Designing a minibinder against a bacterial peroxiredoxin

The target is a bacterial protein identified as a peroxiredoxin, with this sequence: MSEKLSIVLFSGTVDKLMAASVLASGAAAMQKEVTIFATFYGLFALRKGDWKQNRRVSKDFEEYGAQFLQAMEAKKAPSWLETLQTAIDIGNVKVKACGLTMDLLSIKLEDLEPIVSEIVGVAHFIEEASDGQIIFL

The starting binder is an 81-residue miniprotein: RSPRQAPINFAKKALRKAKTPGVIWLALEFLQDVSFTPDDPDADEVFRLLVEKAEYADNLPEMLESFLGEDAVEAFRRVAQ

Backbone model:
């Protein structure tokens, strides 16, 4: 029986985006159904083109942020976006945007990266997530 | 479905679609997680895919050694000749 993993992506820092992408990819590889619910700063980070300039790192990682990004480039590791796009392409992964956040920030679906497939409310997300695990990032 | 076979199948799907070093990197990581070797039943297909996609990763032998070891590099080169 397939299990479900639901990820609340609240943070818009590169380290958190990478964590969400790695978790989604790993879960998809194990044939799980994955939903990423992008809300607040997580949704903000999914605006078209933001990934190109995003150098935000979590406060706990601030001291090492440049080293982290440099190491990824040197080892030719995939970006968080490439990792996530691959998981969407070959696994059961969907990215959904929080309607409340879109209203608050005046963001339309066309302003978001194409990986965002649907706009949903929190109640709908909770209902979908009820049979699986939820991770907050 | 086997816990080991699922990541192998996922890696093969990734390799079939690969057009960048990053996607190849991801596939190799999944194969590493299950200790994939040239003796595996899927090895022939995996190494054929790697040779087919080698144009997308100049550093493919280095990646292969790093993720799967020298035996994998030898198997890759054997298929490539």
């Amino acid at each position: 029986m397939s299990e479900k993993l639901s990820i609340v992506l609240f943070s818009g820092t590169v380290d958190k985006l990478m964590a969400a992408s790695v978790l989604a990819s790993g879960a998809a590889a194990m044939q799980k159904e994955v939903t990423i619910f992008a809300t607040f700063y997580g949704l903000f980070a999914l605006r078209k083109g933001d990934w190109k300039q995003n150098r935000r790192v979590s406060k706990d990682f601030e001291e090492y942020g440049a080293q982290f990004l440099q190491a990824m480039e040197a080892k030719k590791a995939p970006s968080w976006l490439e990792t996530l796009q691959t998981a969407i392409d070959i696994g059961n992964v969907k990215v959904k945007a929080c309607g409340l956040t879109m209203d608050l920030l005046s963001i339309k679906l066309e302003d978001l990266e194409p990986i965002v497939s649907e706009i949903v409310g929190v109640a709908h997300f909770i209902e979908e997530a009820s049979d699986g695990q939820i991770i907050f990032l | 479905r086997s816990p080991r076979q699922a990541p192998i199948n996922f890696a093969k799907k990734a390799l079939r679609k690969a057009k960048t070093p990053g996607v190849i990197w991801l596939a190799l990581e999944f194969l590493q997680d299950v200790s994939f070797t040239p003796d595996d039943p899927d090895a022939d297909e995996v190494f054929r895919l790697l040779v087919e996609k080698a144009e997308y990763a100049d550093n493919l032998p280095e990646m292969l050694e790093s993720f799967l070891g020298e035996d994998a590099v030898e198997a890759f080169r054997r298929v490539a000749q």

The site on the target combines a largely helical stretch from Ser25 to Gln31 with the helices and loops between Lys75 and Gly91. The binder faces it mainly with its first two helices. Every structure and every effect on binding described here is computed, not measured. Each step modifies the running best, initially the starting binder, and is compared with it.

Step 1. N59W replaces a binder loop asparagine that only grazes the target's Lys76. Does this variant improve binding? No, it is predicted to be a regression. The tryptophan rests against Lys76, a common arrangement for an aromatic ring and a lysine chain, but the added contact does not explain the decline. Asn59 stays.

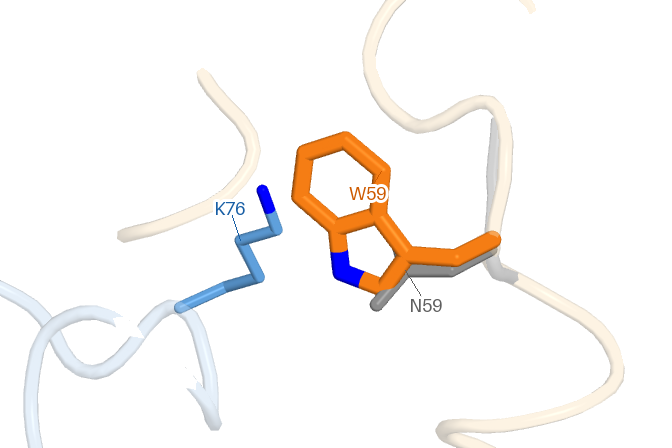
N59W beside the target's Lys76, with the old side chain gray, the new one orange and target residues blue, as in all the close-ups. Throughout, dashed lines are the polar contacts of just the one model drawn; the description keeps to bonds found in a majority of the models.

Step 2. G22L adds a side chain in the binder's second helix, where glycine lightly brushes the target's Lys76, Pro78 and Glu82. Is this variant worse at binding than the running best? Yes, it is predicted to be far worse. The complex can no longer be modelled reliably. The glycine probably lets the helix approach the target more closely than leucine allows, and it is kept.

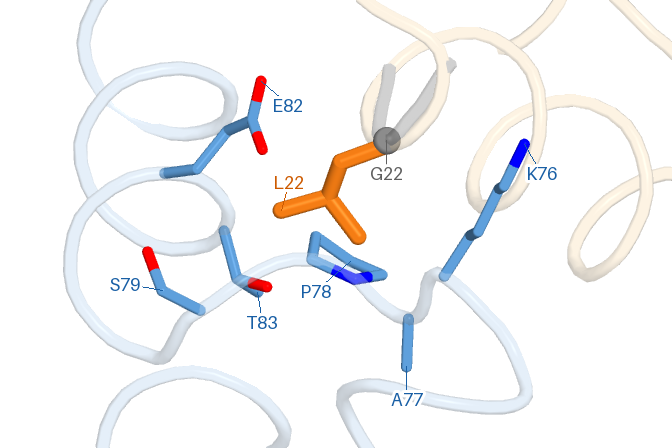
G22L laid onto the earlier design's pose, near the target's Lys76, Pro78 and Glu82.

Step 3. F10R+L26T changes the binder's Phe10, which lies in the first helix against the target's Ala28, Ala29 and Ile90, and its Leu26, which meets Pro78, Thr83 and Thr86 from the second. Is this variant a stronger binder? No, it is predicted to be much weaker, with no dependable placement on the target. Arginine brings charge to a nonpolar patch and threonine offers less hydrophobic surface. Either could be responsible, and both are dropped.

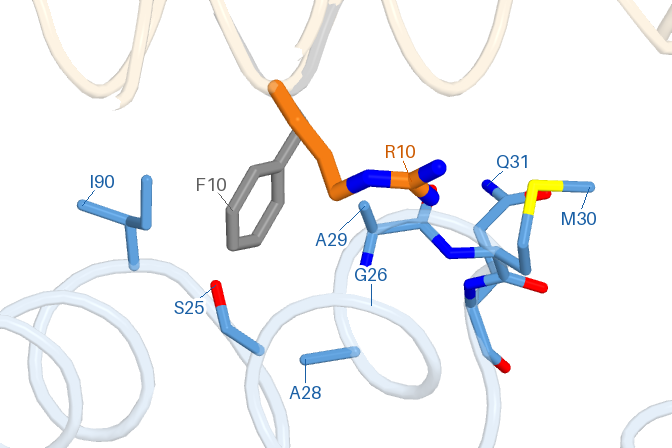
F10R laid onto the earlier design's pose, near the target's Ala28, Ala29 and Ile90.

Step 4. K13F puts an aromatic ring in the binder's first helix, where lysine leans on the target's Ile90. Is it worth synthesizing for tighter binding? No, it is predicted to bind far worse. The binder's position becomes uncertain. Although phenylalanine seems a natural partner for isoleucine, lysine's flexible chain may fit better, offering nonpolar contact while its charged tip stays in water. Lys13 remains.

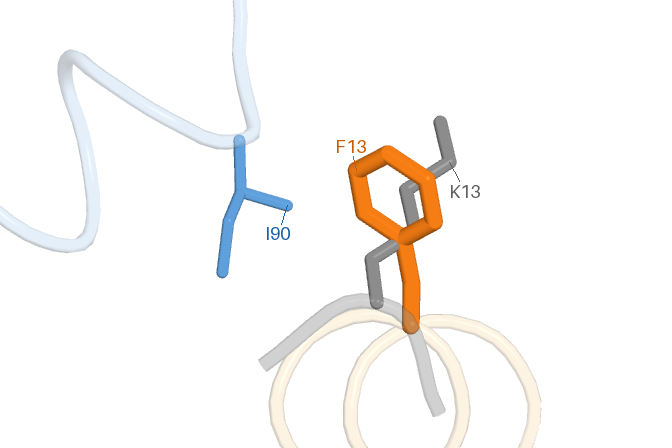
K13F beside the target's Ile90.

Step 5. V23R replaces a second-helix valine of the binder that sits against the target's Glu82. Does this represent an improvement in binding? No, the prediction is a regression. Arginine reaches to the target's Thr86, touching it and forming a hydrogen bond, and makes a salt bridge with Asp89. These polar links may not repay the cost of ordering a long side chain and giving up the Glu82 contact. Val23 is retained.

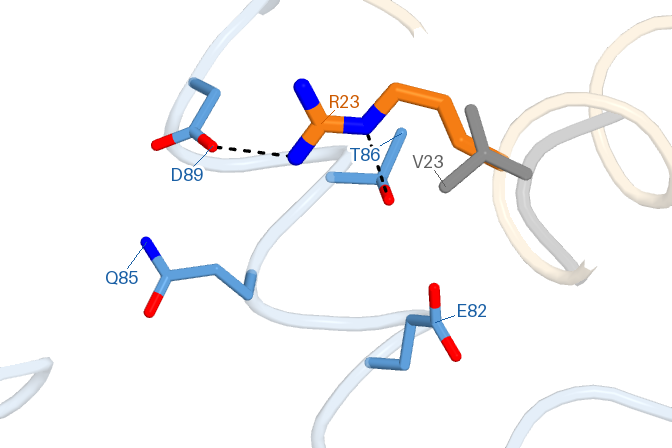
V23R with the target's Glu82, Thr86 and Asp89.

Step 6. A14L+F30Y alters the binder's Ala14, which skims the target's Ile90 from the first helix, and Phe30, which covers Ser25, Gly26 and Ala29 from the second. Is this variant worse than the running best? No, their predicted binding is comparable. Leu14 reaches Thr86 and Ile90, while Tyr30 hydrogen-bonds to the Ser25 side chain and the backbone of Ser25 and Gly26. However, the binder's Lys13 loses Ile90 and its Leu26 loses Thr86, so gains and losses may cancel. Neither substitution is kept.

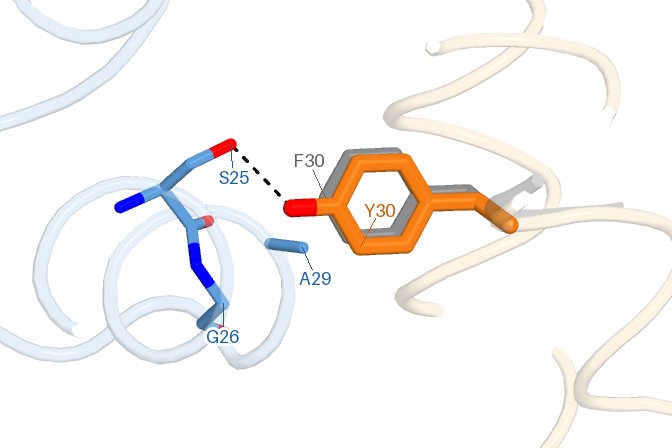
F30Y with the target's Ser25, Gly26 and Ala29.

Step 7. R1T shortens the binder's first residue, a loop arginine in faint contact with the target's Met30 and Gln31. Is this variant a stronger binder? Yes, it is predicted to be stronger. Threonine only brushes Gln31, so the contacts offer no clear explanation, though a small, neutral side chain may be easier to accommodate at this edge. The R1T variant becomes the running best.

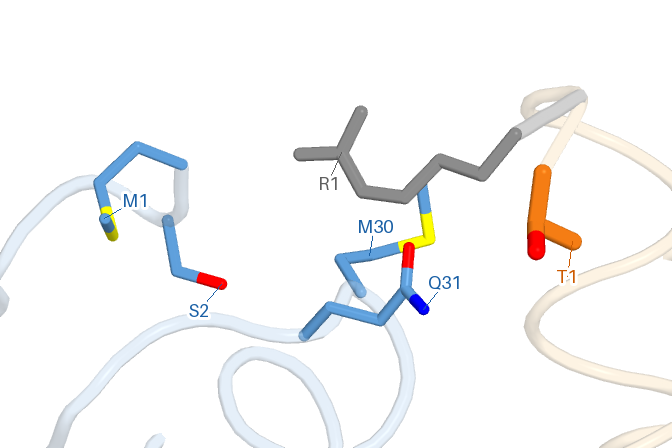
R1T near the target's Met30 and Gln31.

Step 8. G22H returns to the binder glycine that lies just off the target's Lys76, Pro78 and Glu82. Is it worth making for tighter binding? No, its predicted binding is far worse. Histidine presses against Pro78 and Glu82, but the binder's Thr20 loses its hydrogen bond to Glu82 and Val23 loses contact with the same residue. The ring seems to displace its neighbors, so glycine stays.

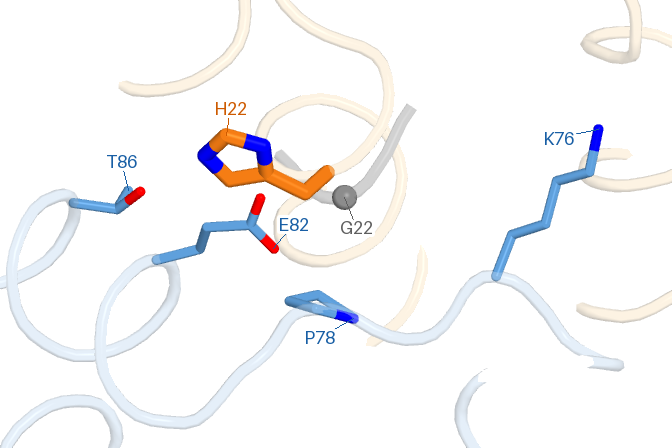
G22H with the target's Lys76, Pro78 and Glu82.

Step 9. K17I+F30H changes the binder's Lys17, in the first helix against the target's Ile90, and Phe30, over Ser25, Gly26 and Ala29. Does this variant improve binding? Yes, an improvement is predicted. Ile17 keeps the Ile90 contact with a wholly nonpolar side chain, and His30 sits against Ser25 and hydrogen-bonds to it. Both pairings make chemical sense, but neither can be credited separately. Both are carried into the new running best, along with R1T.

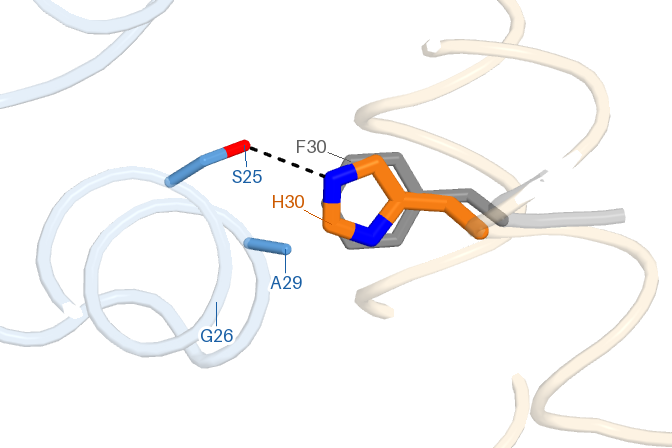
F30H with the target's Ser25, Gly26 and Ala29.

Step 10. A6I enlarges a first-helix alanine of the binder that rests on the target's Gln31. Does this variant bind worse than the running best? Yes, far worse in the prediction. Isoleucine meets the target's Met30 instead, and the binder's Pro7 loses its own contact with Met30. The branched side chain probably crowds a spot that suits a small one. Ala6 is kept.

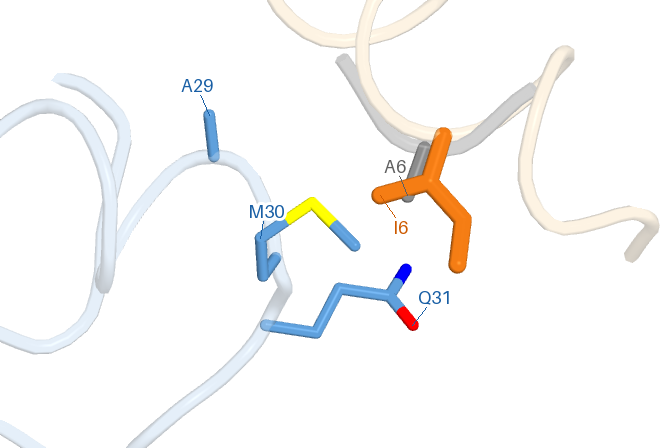
A6I with the target's Ala29, Met30 and Gln31.

Step 11. K13N+P21H replaces the binder's Lys13, beside the target's Ile90, and Pro21, which touches Lys76 from the start of the second helix. Is this variant a stronger binder? No, it is computed to be much weaker. Both new residues keep those partners. The binder's Thr1 gains a hydrogen bond to Gln31 as Ala6 loses touch with it, and its Asp58 gains a salt bridge to Lys76. Losing lysine's long chain or proline's rigidity could outweigh the new links, and the pair is discarded.

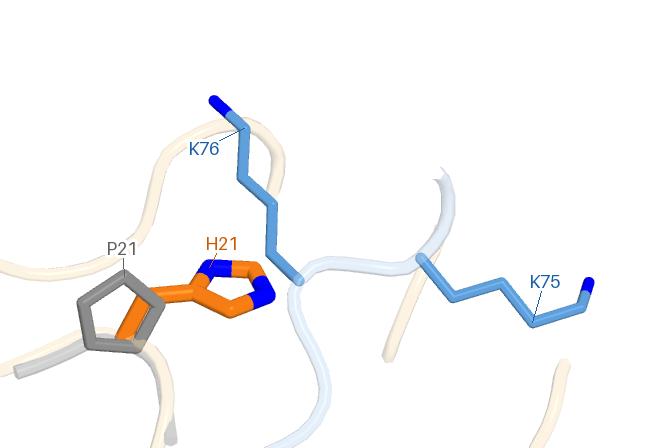
P21H near the target's Lys75 and Lys76.

Step 12. H30Q replaces the binder histidine that touches and hydrogen-bonds to the target's Ser25. Is it worth synthesizing for tighter binding? Probably not, since predicted binding looks unchanged. Glutamine only grazes Ala29, while the binder's Leu26 regains contact with Pro78. The Ser25 hydrogen bond therefore seems dispensable, or its loss is offset by that contact. His30 stays.

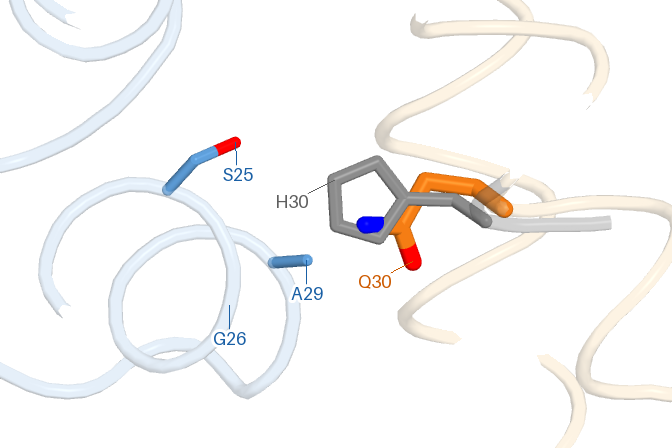
H30Q with the target's Ser25, Gly26 and Ala29.

Step 13. F10W enlarges the binder ring that sits on the target's Ala28, Ala29 and Ile90. Does this represent an improvement in binding? No, it is a predicted regression. Tryptophan keeps Ala29 and Ile90 but trades Ala28 for Thr86, and the binder's Leu26 again reaches Pro78. The larger ring may fit this nonpolar patch less neatly, so Phe10 remains.

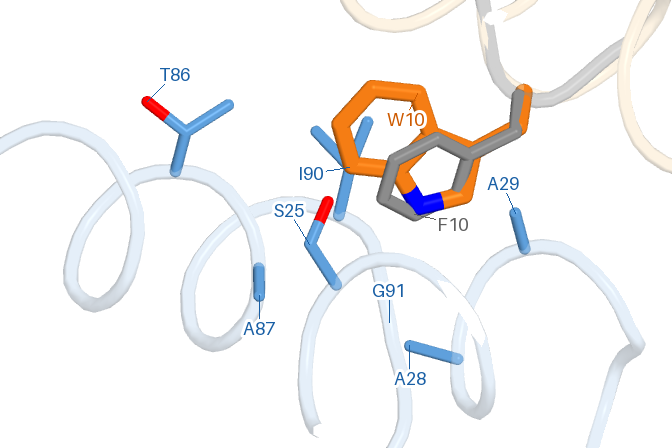
F10W among the target's Ala28, Ala29, Thr86 and Ile90.

Step 14. K13Y+P21V changes the binder's Lys13, against the target's Ile90, and Pro21, against Lys76. Is this variant worse at binding than the running best? Yes, it is predicted to be far worse. Tyrosine and valine keep the same partners, so the contacts do not account for the drop. The result echoes K13F, though the proline substitution may contribute too. Neither is adopted.

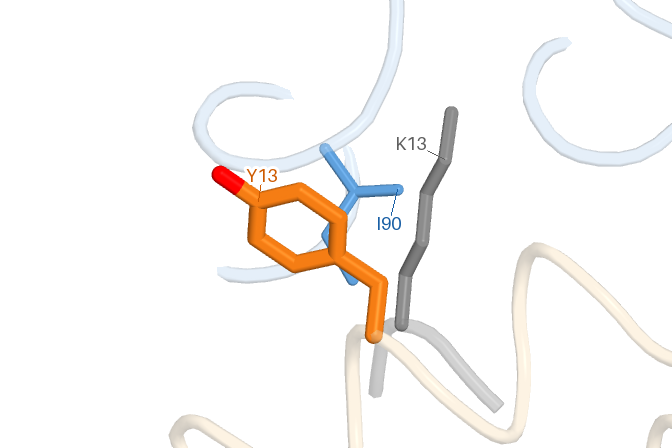
K13Y beside the target's Ile90.

Step 15. G22L is tried again at the binder glycine next to the target's Lys76, Pro78 and Glu82, now with Thr1, Ile17 and His30 in place. Is this variant a stronger binder? No, it is predicted to be much weaker. Once more, no trustworthy arrangement of the complex emerges, which suggests that the substitutions elsewhere have made no room for leucine. Gly22 stays.

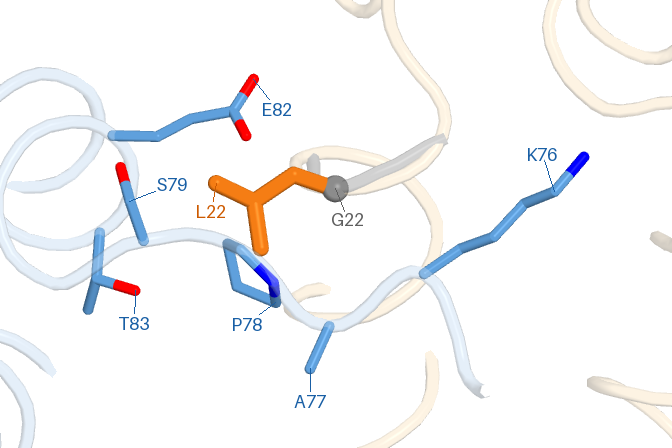
G22L laid onto the earlier design's pose, with the target's Lys76, Pro78, Ser79 and Glu82.

Step 16. F10W+P21D replaces the binder's Phe10, on the target's Ala28, Ala29 and Ile90, and Pro21, on Lys76. Is it worth making for tighter binding? No, it is expected to bind worse. Trp10 keeps phenylalanine's partners and adds Ala87 and Gly91, but Asp21 finds no lasting contact, even with the oppositely charged Lys76. The binder's Ala6 shifts from Gln31 to Met30, and Leu26 picks up Pro78. As with F10W alone, more contact need not mean a better fit, and the pair is dropped.

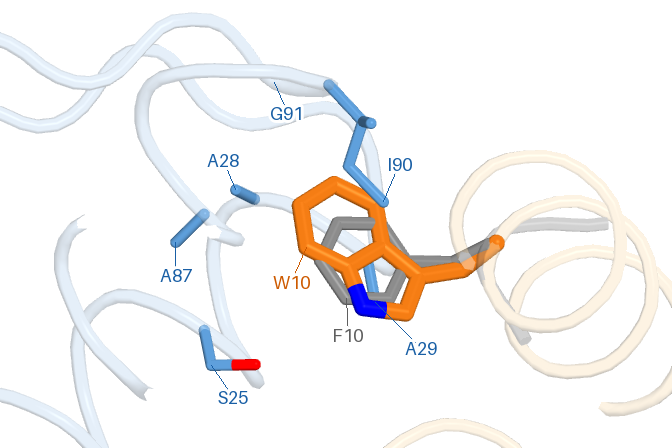
F10W among the target's Ala28, Ala29, Ala87, Ile90 and Gly91.

Step 17. G22M places a flexible, unbranched side chain where the binder's glycine skims the target's Lys76, Pro78 and Glu82. Does this variant improve binding? No, a large regression is predicted. Methionine lies against Ser79 and Glu82, but flexibility apparently does not make up for added bulk here. Glycine is retained.

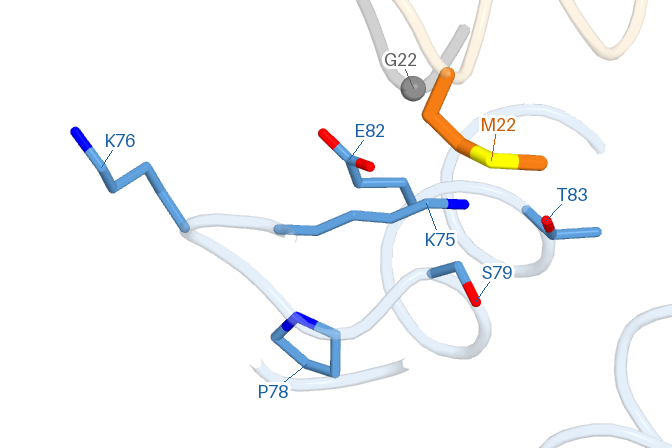
G22M with the target's Pro78, Ser79 and Glu82.

Step 18. G22K+N59Q changes the binder's Gly22, close to the target's Lys76, Pro78 and Glu82, and Asn59, which grazes Lys76. Is this variant worse than the running best? Yes, its predicted binding is worse. Lys22 stretches along Lys76, Ala77, Pro78 and Glu82, hydrogen-bonding to the backbone of Lys76 and Ala77. Gln59 hydrogen-bonds to Lys76, and the binder's Leu26 meets Pro78. Yet its Thr20 and Val23 both lose Glu82, as with G22H. The new bonds may soften the cost of crowding, but neither substitution is kept.

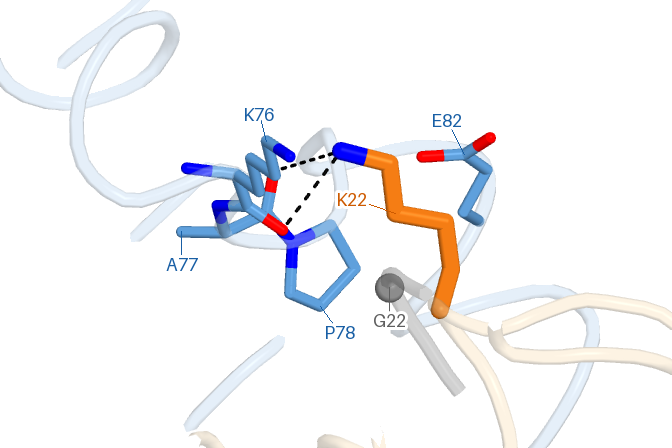
G22K with the target's Lys76, Ala77, Pro78 and Glu82.

Step 19. K13W puts tryptophan in place of the binder lysine that leans on the target's Ile90. Is this variant a stronger binder? No, it is predicted to be far weaker. Tryptophan still touches Ile90, so the contacts leave the loss unexplained. Since aromatic rings and asparagine all fare poorly here, alone or in pairs, lysine's combination of length, flexibility and charge may be what matters. Lys13 stays.

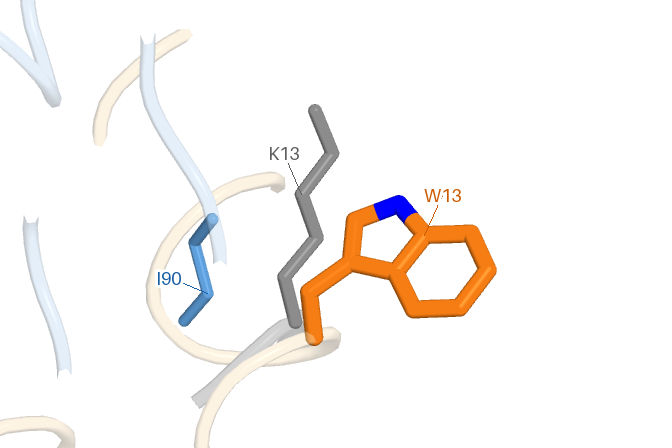
K13W beside the target's Ile90.

The best design overall comes from step 9 and carries R1T+K17I+F30H. Its interface is modelled with confidence, and it is predicted to bind far better than the starting binder. Its sequence is: TSPRQAPINFAKKALRIAKTPGVIWLALEHLQDVSFTPDDPDADEVFRLLVEKAEYADNLPEMLESFLGEDAVEAFRRVAQ

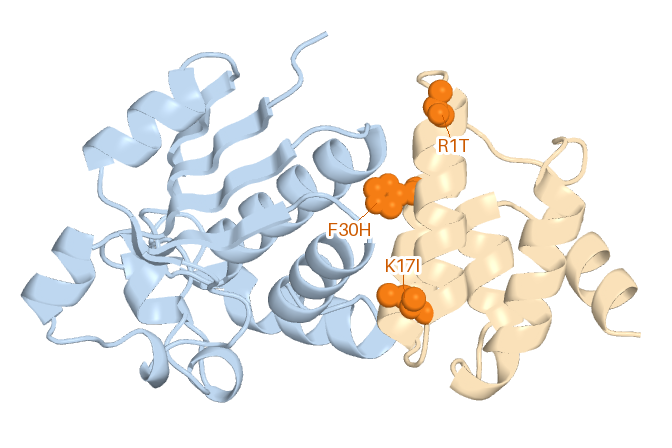
The whole final complex, with the target pale blue, the binder pale orange and the side chains that differ from the start shown as orange spheres.

For this target, the predictions favor a close, largely nonpolar fit. On the binder's first helix, they favor a small Ala6 at the target's Gln31, with Pro7 against Met30, and a medium-sized aromatic Phe10 over Ala28, Ala29 and Ile90. Ile90 is also met by Lys13, where every variant does far worse, and by Ile17, whose benefit is seen only together with His30. At the binder's first position, threonine is preferred to arginine.

Around the second helix, the favored arrangement leaves Gly22 without a side chain, with Thr20 hydrogen-bonding to the target's Glu82 and a compact Val23 beside it. Pro21 meets Lys76 and Leu26 meets Thr83 and Thr86, though both are changed only in pairs, and the untested Trp25 covers Ala77 and Pro78. Position 30, near the target's Ser25, looks more tolerant, with histidine and glutamine comparable. The predictions argue against added bulk at binder positions 6, 10, 22 and 59, against replacing Lys13, and against giving up the Glu82 contacts in exchange for new hydrogen bonds or salt bridges.